Side-chain swaps in a minibinder against an Amycolatopsis PIN domain

The site on this PIN domain-containing protein from Amycolatopsis posed a problem of mixed chemistry. Its largely helical surface set leucines, a valine and a tryptophan among charged and polar side chains, so a binder had to cover nonpolar groups without stranding polar ones away from water. All structures and outcomes here are a model's predictions, plausible but untested by experiment.

Target sequence: MILVADASFATKVLLEEEGTDIALSWWNEESAIWCAPSIVEVEVEAVLAVRQRRDPKVFGRHRHKLASTTWANMLDGFVLHTIDREVAHLASRLIRDHGPLRGADACYLAVAAQLLEEGPGTEVVLGSFDQQQRRAASAAGIPLTALSPPRSTEGPS

Starting binder, 89 residues: MEKIIEIIYEIVEGEFDEKQVDRLFSLMEELMEELKKSNEDDYEELKSFYRDIKEEYESFRSGKTSSKRFKEAVIRLFWFVMRVRDRQQ

Backbone model:
């Protein structure tokens, strides 16, 4: 099973907020392969920086440091996809057909679509908590993660 | 509370050894004694974290799981500790 994760999904693993249980169920599933366009590295850093700036009392120095440290380790486990001309062309087509969609966001859909096409029997899902992204994925026929975590154990997850 | 935050960083950041894990449990036990006197709900929640982290550590040590699950359990403890710290300020 391949999970194409955008910054909104990866960030749920790094923090403790609504949706973290869903993201952790995937992160703790060792058979899941995490994929993303290489820009995910920068996008997650931007999310963390914005959160610290907007709400430093809640997302202060310690939380930001832990999240950044954890992200570096997590990113080592990603299969990163270059945004080459083929990905960029596919992302452009997805915007035209299923917009509105930001350019970087369309690259996640393009990677997912490309993986689906390369292996018709390959299970690929998009992980996102962004409603615009999820709507575009659905319209493009890209499978999505469930919004409810499976029940498994009472231990940390 | 600063000491437990620091040991969490050390364990999560990279390679860790048994001494660091023993120190984490020791600091959690100290915090449990403090919470038992001041906040029963936090005490019970910390006990749950202690049990879960111990189980994940033993699973890792026996080779059943990688350190990833243990570190994730320690990360969840960090978020709890930060909530307790914020309420005390």
């Amino acid at each position: 099973m391949i999970l194409v994760a955008d910054a909104s999904f990866a960030t749920k693993v790094l923090l403790e907020e609504e949706g973290t249980d869903i993201a952790l169920s995937w992160w703790n599933e060792e058979s899941a392969i995490w994929c993303a366009p290489s820009i995910v590295e920068v996008e997650v850093e931007a999310v963390l920086a914005v959160r610290q700036r907007r709400d430093p009392k809640v997302f202060g120095r310690h939380r930001h440091k832990l999240a950044s440290t954890t992200w570096a380790n997590m990113l080592d486990g990603f299969v990163l996809h270059t945004i080459d001309r083929e990905v960029a062309h596919l992302a452009s087509r997805l915007i035209r057909d299923h917009g509105p969609l930001r350019g970087a966001d369309a690259c996640y859909l393009a990677v997912a679509a490309q993986l689906l096409e390369e292996g018709p029997g390959t299970e690929v899902v998009l992980g996102s908590f962004d409603q615009q992204q999820r709507r575009a994925a659905s319209a493009a026929g890209i499978p999505l993660t469930a919004l409810s975590p499976p029940r498994s154990t009472e231990g940390p997850s | 509370m600063e000491k437990i935050i620091e040991i969490i960083y050390e364990i999560v950041e990279g390679e860790f050894d048994e001494k660091q894990v023993d120190r984490l449990f020791s600091l959690m036990e100290e915090l449990m004694e403090e919470l038992k006197k001041s906040n029963e709900d936090d005490y019970e929640e910390l006990k749950s974290f202690y049990r879960d982290i111990k189980e994940e550590y033993e699973s890792f040590r026996s080779g059943k799981t990688s350190s990833k699950r243990f570190k994730e359990a320690v990360i969840r403890l960090f978020w709890f500790v930060m909530r307790v710290r914020d309420r005390q300020q």

The binder initially faced the site with helices 1 and 4. On helix 1, Tyr9 hydrogen-bonded to the target's His62 and lay against its Lys65 and Leu66. On helix 4, Phe78 touched the target's His62, Arg63 and Leu66, while Arg83 and Asp86 formed salt bridges with its Glu16 and Arg63, respectively. Each mutant was made from, and compared with, the working design, meaning the best so far. Swapped residues always belong to the binder.

Mutant 1. Serine in place of Glu72 and methionine in place of Arg85 greatly increased predicted affinity. Glu72 had rested against the target's Leu24, an awkward neighbor for a carboxylate, whereas the small serine hydrogen-bonded to target Asn28. Arg85 had only grazed target His62, and methionine made no lasting contact. The binder's Arg76 traded its contacts with target Val13, Leu15 and Leu24 for a salt bridge to Asp21, while its Ile75 gained target Leu66 and its Trp79 gained target Thr20. Serine may have allowed helix 4 to settle better, although neither swap was tested alone. This mutant became the working design.

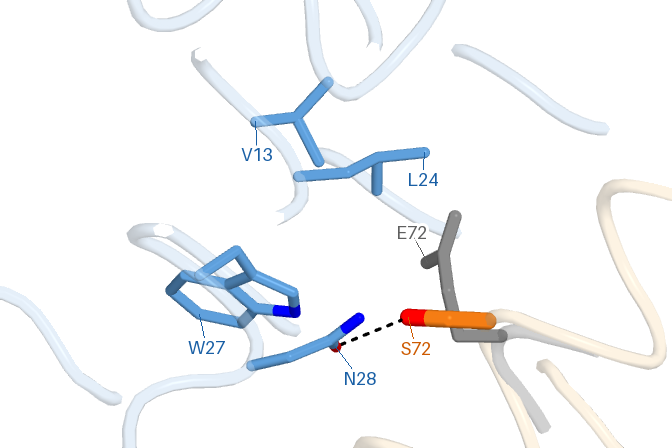
Serine in place of Glu72 near target Leu24, Trp27 and Asn28, with the old side chain gray, the new one orange and target residues blue. Here and below, any dashes link polar atoms that lie close in one sampled model; the discussion ignores those that don't recur across predictions.

Mutant 2. Glycine in place of Glu13, alanine in place of Met28, tyrosine in place of Thr65 and lysine in place of Arg76 together improved predicted binding. Glycine kept the backbone hydrogen bond to target Asn73, and position 28 remained without steady contact. In the binder's loop, tyrosine lay against target Glu30, which threonine had scarcely reached. Lysine gave up the Asp21 salt bridge and only brushed target Leu24, and the binder's Lys68 lost its hydrogen bond to the backbone of target Trp27. These contacts did not readily explain the gain. All four swaps were carried into the working design.

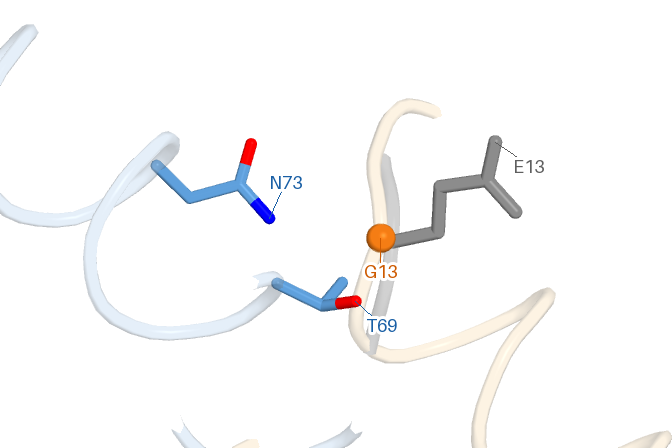
Glycine in place of Glu13, with target Thr69 and Asn73.

Mutant 3. With glutamate in place of Tyr9, asparagine in place of Ser72, arginine in place of Lys76 and arginine in place of Phe78, the design ranked far lower. The model could not place it reliably. Tyr9 and Phe78 had both covered target Leu66, so putting charges there was a plausible cause, though Ser72, the partner of target Asn28, had changed too. The swaps were discarded.

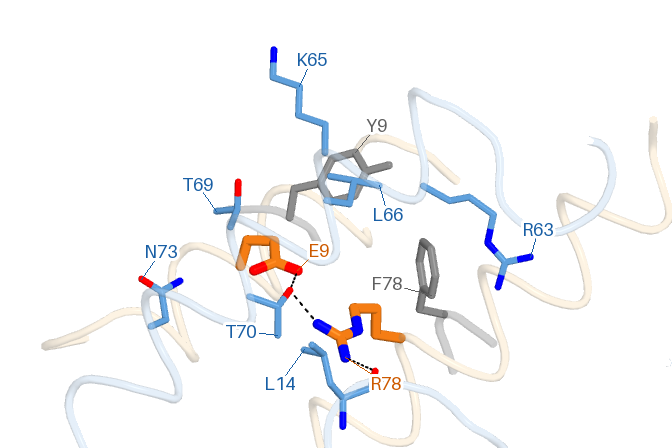
Glutamate in place of Tyr9 and arginine in place of Phe78, with target residues including Arg63, Lys65 and Leu66.

Mutant 4. Leucine in place of Ile4, alanine in place of Lys19, valine in place of Leu35 and valine in place of Tyr65 left predicted binding essentially unchanged. The first three positions had no steady contact with the target before or after. Valine still met target Glu30, suggesting that this contact did not require a ring. The working design was retained.

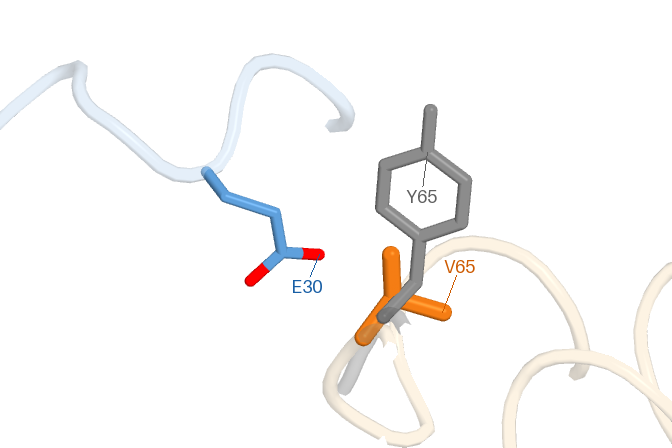
Valine in place of Tyr65, with target Glu30.

Mutant 5. Glutamate in place of Tyr9, histidine in place of Ser66, tryptophan in place of Ile75 and glutamate in place of Lys76 were predicted to be very harmful. No trustworthy binding arrangement emerged. Tyr9's ring was again missing, Ser66 had hydrogen-bonded to target Glu30, and tryptophan may have been too bulky for Ile75's seat against target Leu66 and Thr70. The causes could not be separated, and nothing was kept.

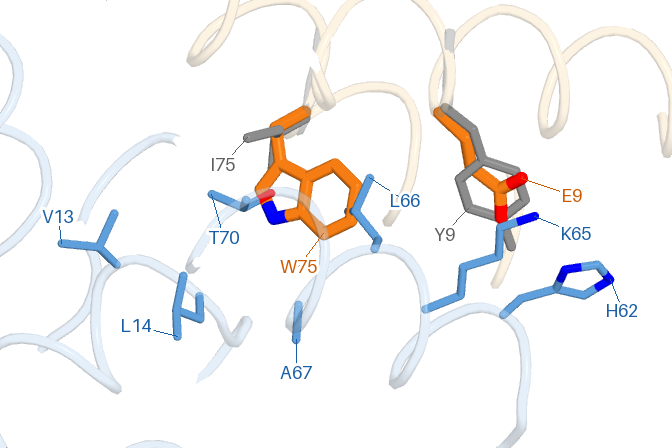
Glutamate in place of Tyr9 and tryptophan in place of Ile75, laid onto the earlier design's pose near target His62, Leu66 and Thr70.

Mutant 6. Histidine in place of Ser66, methionine in place of Lys68, tryptophan in place of Phe78 and histidine in place of Arg83 sharply reduced predicted binding. The complex was too uncertain to read new contacts from. Histidine, shorter than arginine and mostly neutral, was unlikely to preserve the salt bridge to target Glu16, and tryptophan may have crowded target Leu66. The original residues at 66 and 68 had also engaged target Glu30 and Trp27. This mutant was set aside.

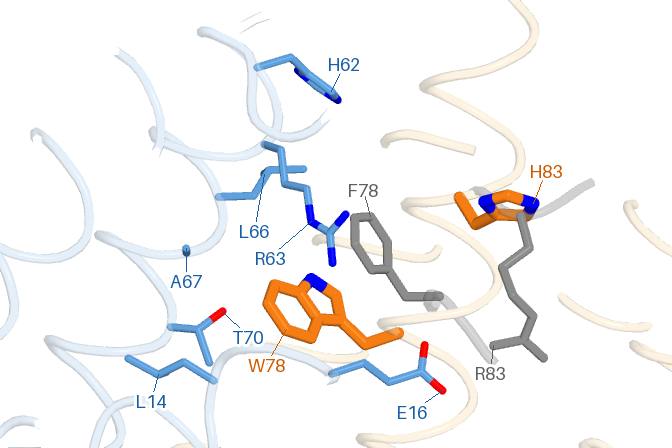
Tryptophan in place of Phe78 and histidine in place of Arg83, with target Glu16, His62, Arg63 and Leu66.

Mutant 7. Glutamine in place of Gly13, paired with glycine in place of Lys76, decreased predicted affinity. Position 13 lost its backbone hydrogen bond to target Asn73 and only skimmed that residue and Thr69. Glycine at 76 made no steady contact and may have loosened helix 4, since glycine forms helices poorly. The binder's Lys68 regained its bond to the backbone of target Trp27, but the pair was not adopted.

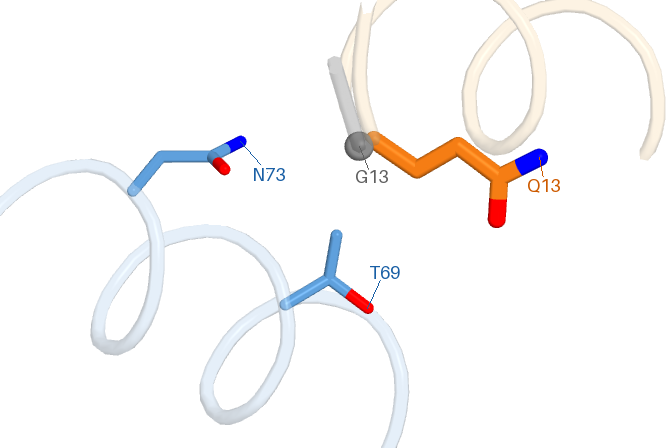
Glutamine in place of Gly13, with target Thr69 and Asn73.

Mutant 8. Valine in place of Tyr65 and alanine in place of Ser67 were predicted to be harmless. Valine again kept the contact with target Glu30, and neither residue at 67, on helix 4, engaged the target steadily. With no clear gain, the working design stood.

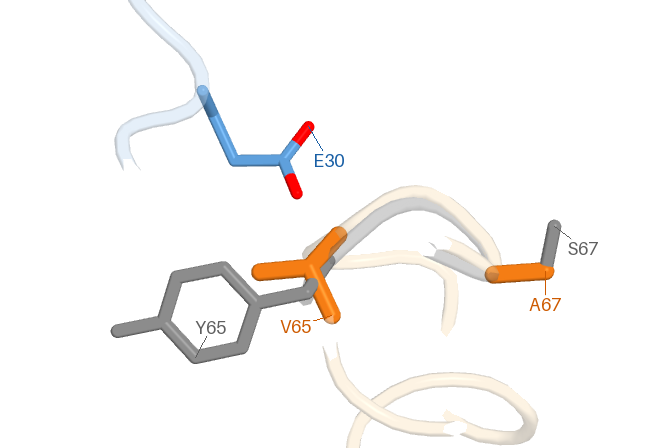
Valine in place of Tyr65 and alanine in place of Ser67, with target Glu30.

Mutant 9. Asparagine in place of Glu2, asparagine in place of Val12, threonine in place of Phe78 and tyrosine in place of Asp86 were predicted to diminish binding greatly. The binder shifted, and the hydrogen bonds from its positions 2 and 9 to target His62 disappeared, as did Ser66's backbone bond to target Glu30. Val12 had covered target Leu66 and Thr70 and bonded through its backbone to Asn73, whereas polar asparagine made only glancing contacts. Threonine retained Leu66 alone among Phe78's partners. Tyrosine exchanged the Arg63 salt bridge for contact with target Lys57 and Val58. The damage appeared widespread, and the swaps were dropped.

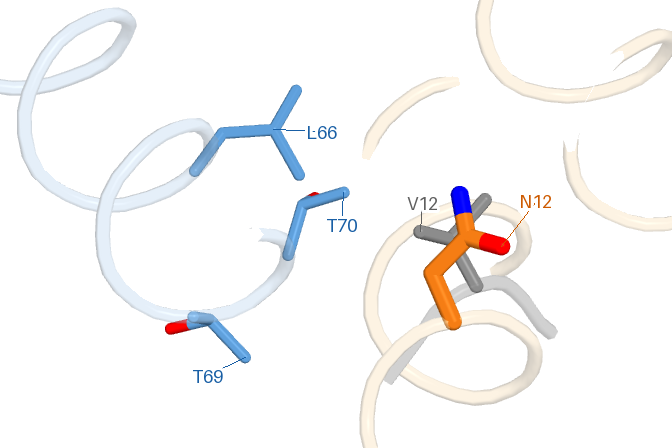
Asparagine in place of Val12, with target Leu66, Thr69 and Thr70.

Mutant 10. Leucine in place of Ile8 and glycine in place of Tyr9 ranked lower. Position 8 lost only a faint contact with target Leu66. Glycine, however, forfeited Tyr9's hydrogen bonds to the side chain and backbone of target His62, along with its cover of Lys65 and most of Leu66. Removal of a residue offering both a hydroxyl and a broad nonpolar face was the likelier cause. Neither swap was kept.

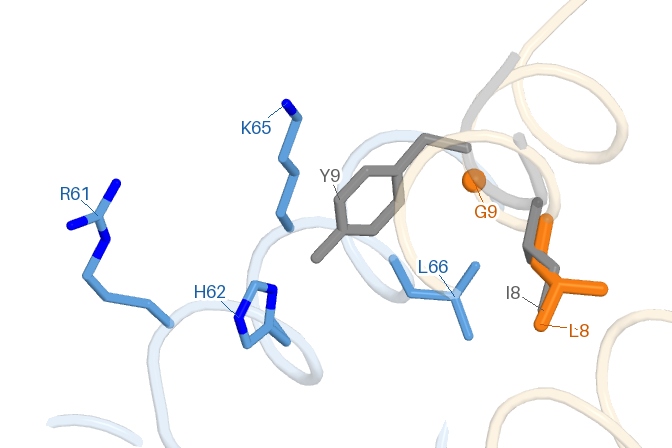
Leucine in place of Ile8 and glycine in place of Tyr9, with target His62, Lys65 and Leu66.

Mutant 11. For valine in place of Ile8, isoleucine in place of Arg69, aspartate in place of Lys71 and serine in place of Phe78, predicted affinity decreased steeply. Position 8 stayed marginal, position 69 let go of target Asn28, and aspartate met target Trp27. Serine touched target Leu66 but no longer His62 or Arg63. The binder moved, gaining contacts with target Val13, Thr69 and Asn73 while losing Ile5's contact with His62 and part of the loop's hold on Glu30. The new contacts apparently did not compensate, and the working design remained.

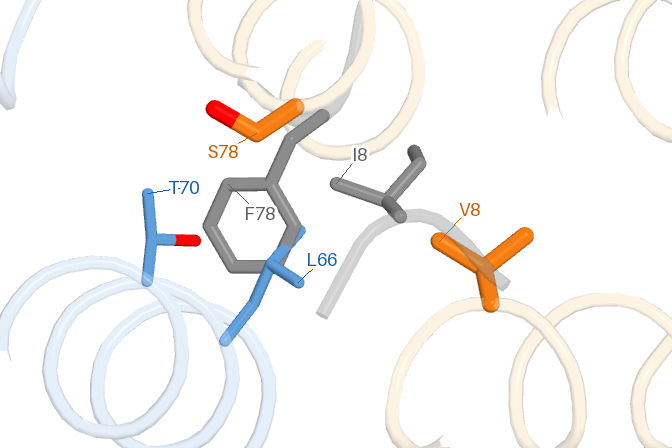
Serine in place of Phe78 and valine in place of Ile8 near target Leu66 and Thr70, with the old binder laid onto the new pose.

Mutant 12. Valine in place of Tyr65 with histidine in place of Phe78 reduced predicted binding. Valine still touched target Glu30 and had been tolerated in mutants 4 and 8, which pointed to histidine. Its smaller, more polar ring kept target His62 and Leu66 but lost Arg63, suggesting that aromatic character alone was insufficient. The mutant was not carried forward.

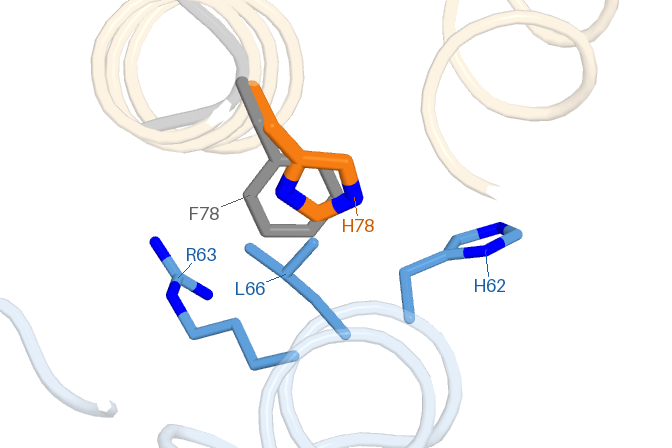
Histidine in place of Phe78, with target His62, Arg63 and Leu66.

Mutant 13. Histidine in place of Ile5 and leucine in place of Gly13 were predicted to be harmful. Histidine still lay against target His62, while leucine kept the backbone bond to target Asn73 and added contact with Thr69. The only contact lost was the hydrogen bond from the binder's Glu2 to His62. Helix 1 may have sat less comfortably, but the contacts did not show which swap was responsible. Both were discarded.

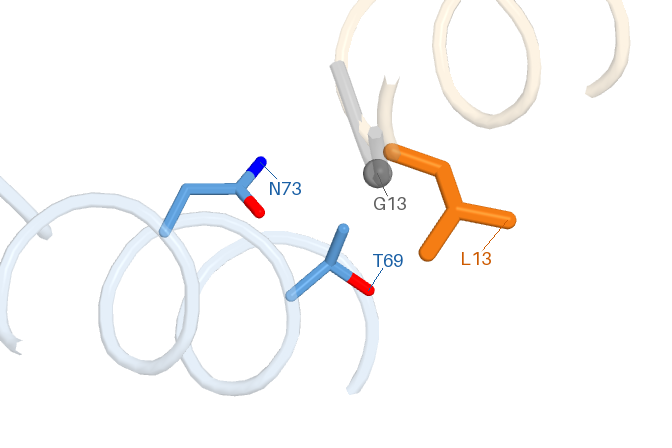
Leucine in place of Gly13, with target Thr69 and Asn73.

Mutant 14. Lysine in place of Arg69, arginine in place of Lys71, valine in place of Phe78 and leucine in place of Trp79 ranked much lower. The model found no dependable placement. The first two swaps conserved charge near target Asn28 and Asn73. The others shrank neighboring aromatics, including the tryptophan that had spanned target Leu15, Glu16, Thr20 and Leu24, and probably cost more. The working design was unchanged.

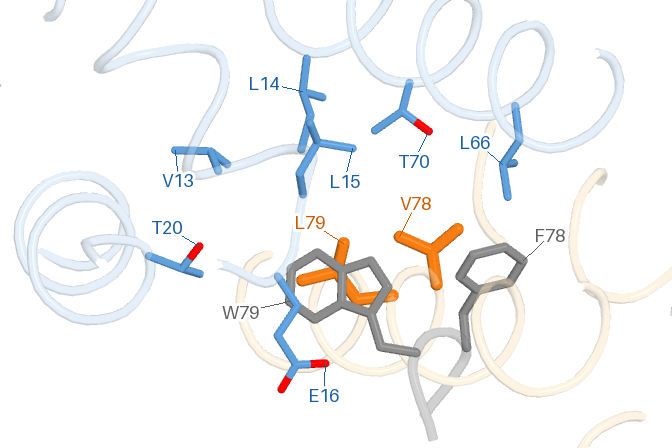
Valine in place of Phe78 and leucine in place of Trp79, with target Leu15, Glu16, Thr20 and Leu66.

Mutant 15. With leucine in place of Val12 and methionine in place of Phe78, predicted binding was greatly reduced. Leucine preserved the backbone bond to target Asn73 but lost Leu66 and Thr70. Methionine held only Leu66, and the binder's Glu2 lost its bond to target His62. Both swaps were nonpolar, so shape seemed to matter as well as hydrophobicity. Neither was adopted.

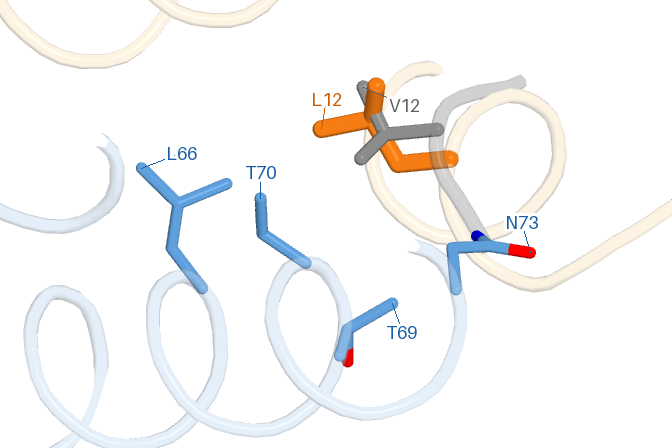
Leucine in place of Val12, with target Leu66, Thr69, Thr70 and Asn73.

The best design overall was mutant 2, which ranked far higher than the start and had a confidently predicted interface. It carried Ser72 and Met85 from mutant 1, plus Gly13, Ala28, Tyr65 and Lys76.

Final binder: MEKIIEIIYEIVGGEFDEKQVDRLFSLAEELMEELKKSNEDDYEELKSFYRDIKEEYESFRSGKYSSKRFKSAVIKLFWFVMRVMDRQQ

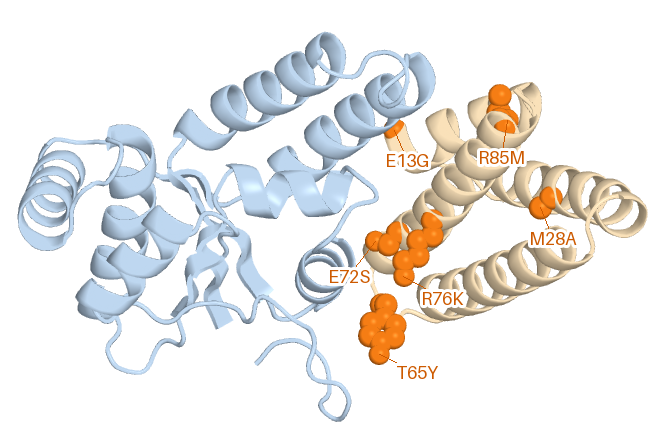
The whole final complex, with the target pale blue, the binder pale orange and side chains that differ from the start as orange spheres.

The predictions favored a closely fitted nonpolar core around the target's Leu66, formed by the binder's Tyr9, Val12, Ile75 and Phe78. Phenylalanine at 78 had the strongest support, since every mutant replacing it ranked lower, although each carried other swaps. Tyrosine suited position 9 by combining cover with hydrogen bonds to target His62, a residue also met by the binder's Glu2, Ile5 and Met82. Trp79 supplied a broad ring over target Leu15, Glu16, Thr20 and Leu24.

Around this core, the favored design placed small polar side chains at 66 and 72 for target Glu30 and Asn28, glycine at 13 beside target Asn73, and complementary charges at 83 and 86 for target Glu16 and Arg63. Position 65 accepted tyrosine or valine. The predictions argued against charged or polar replacements in the core, against shrinking its aromatics, and against assuming that any nonpolar side chain would fit there.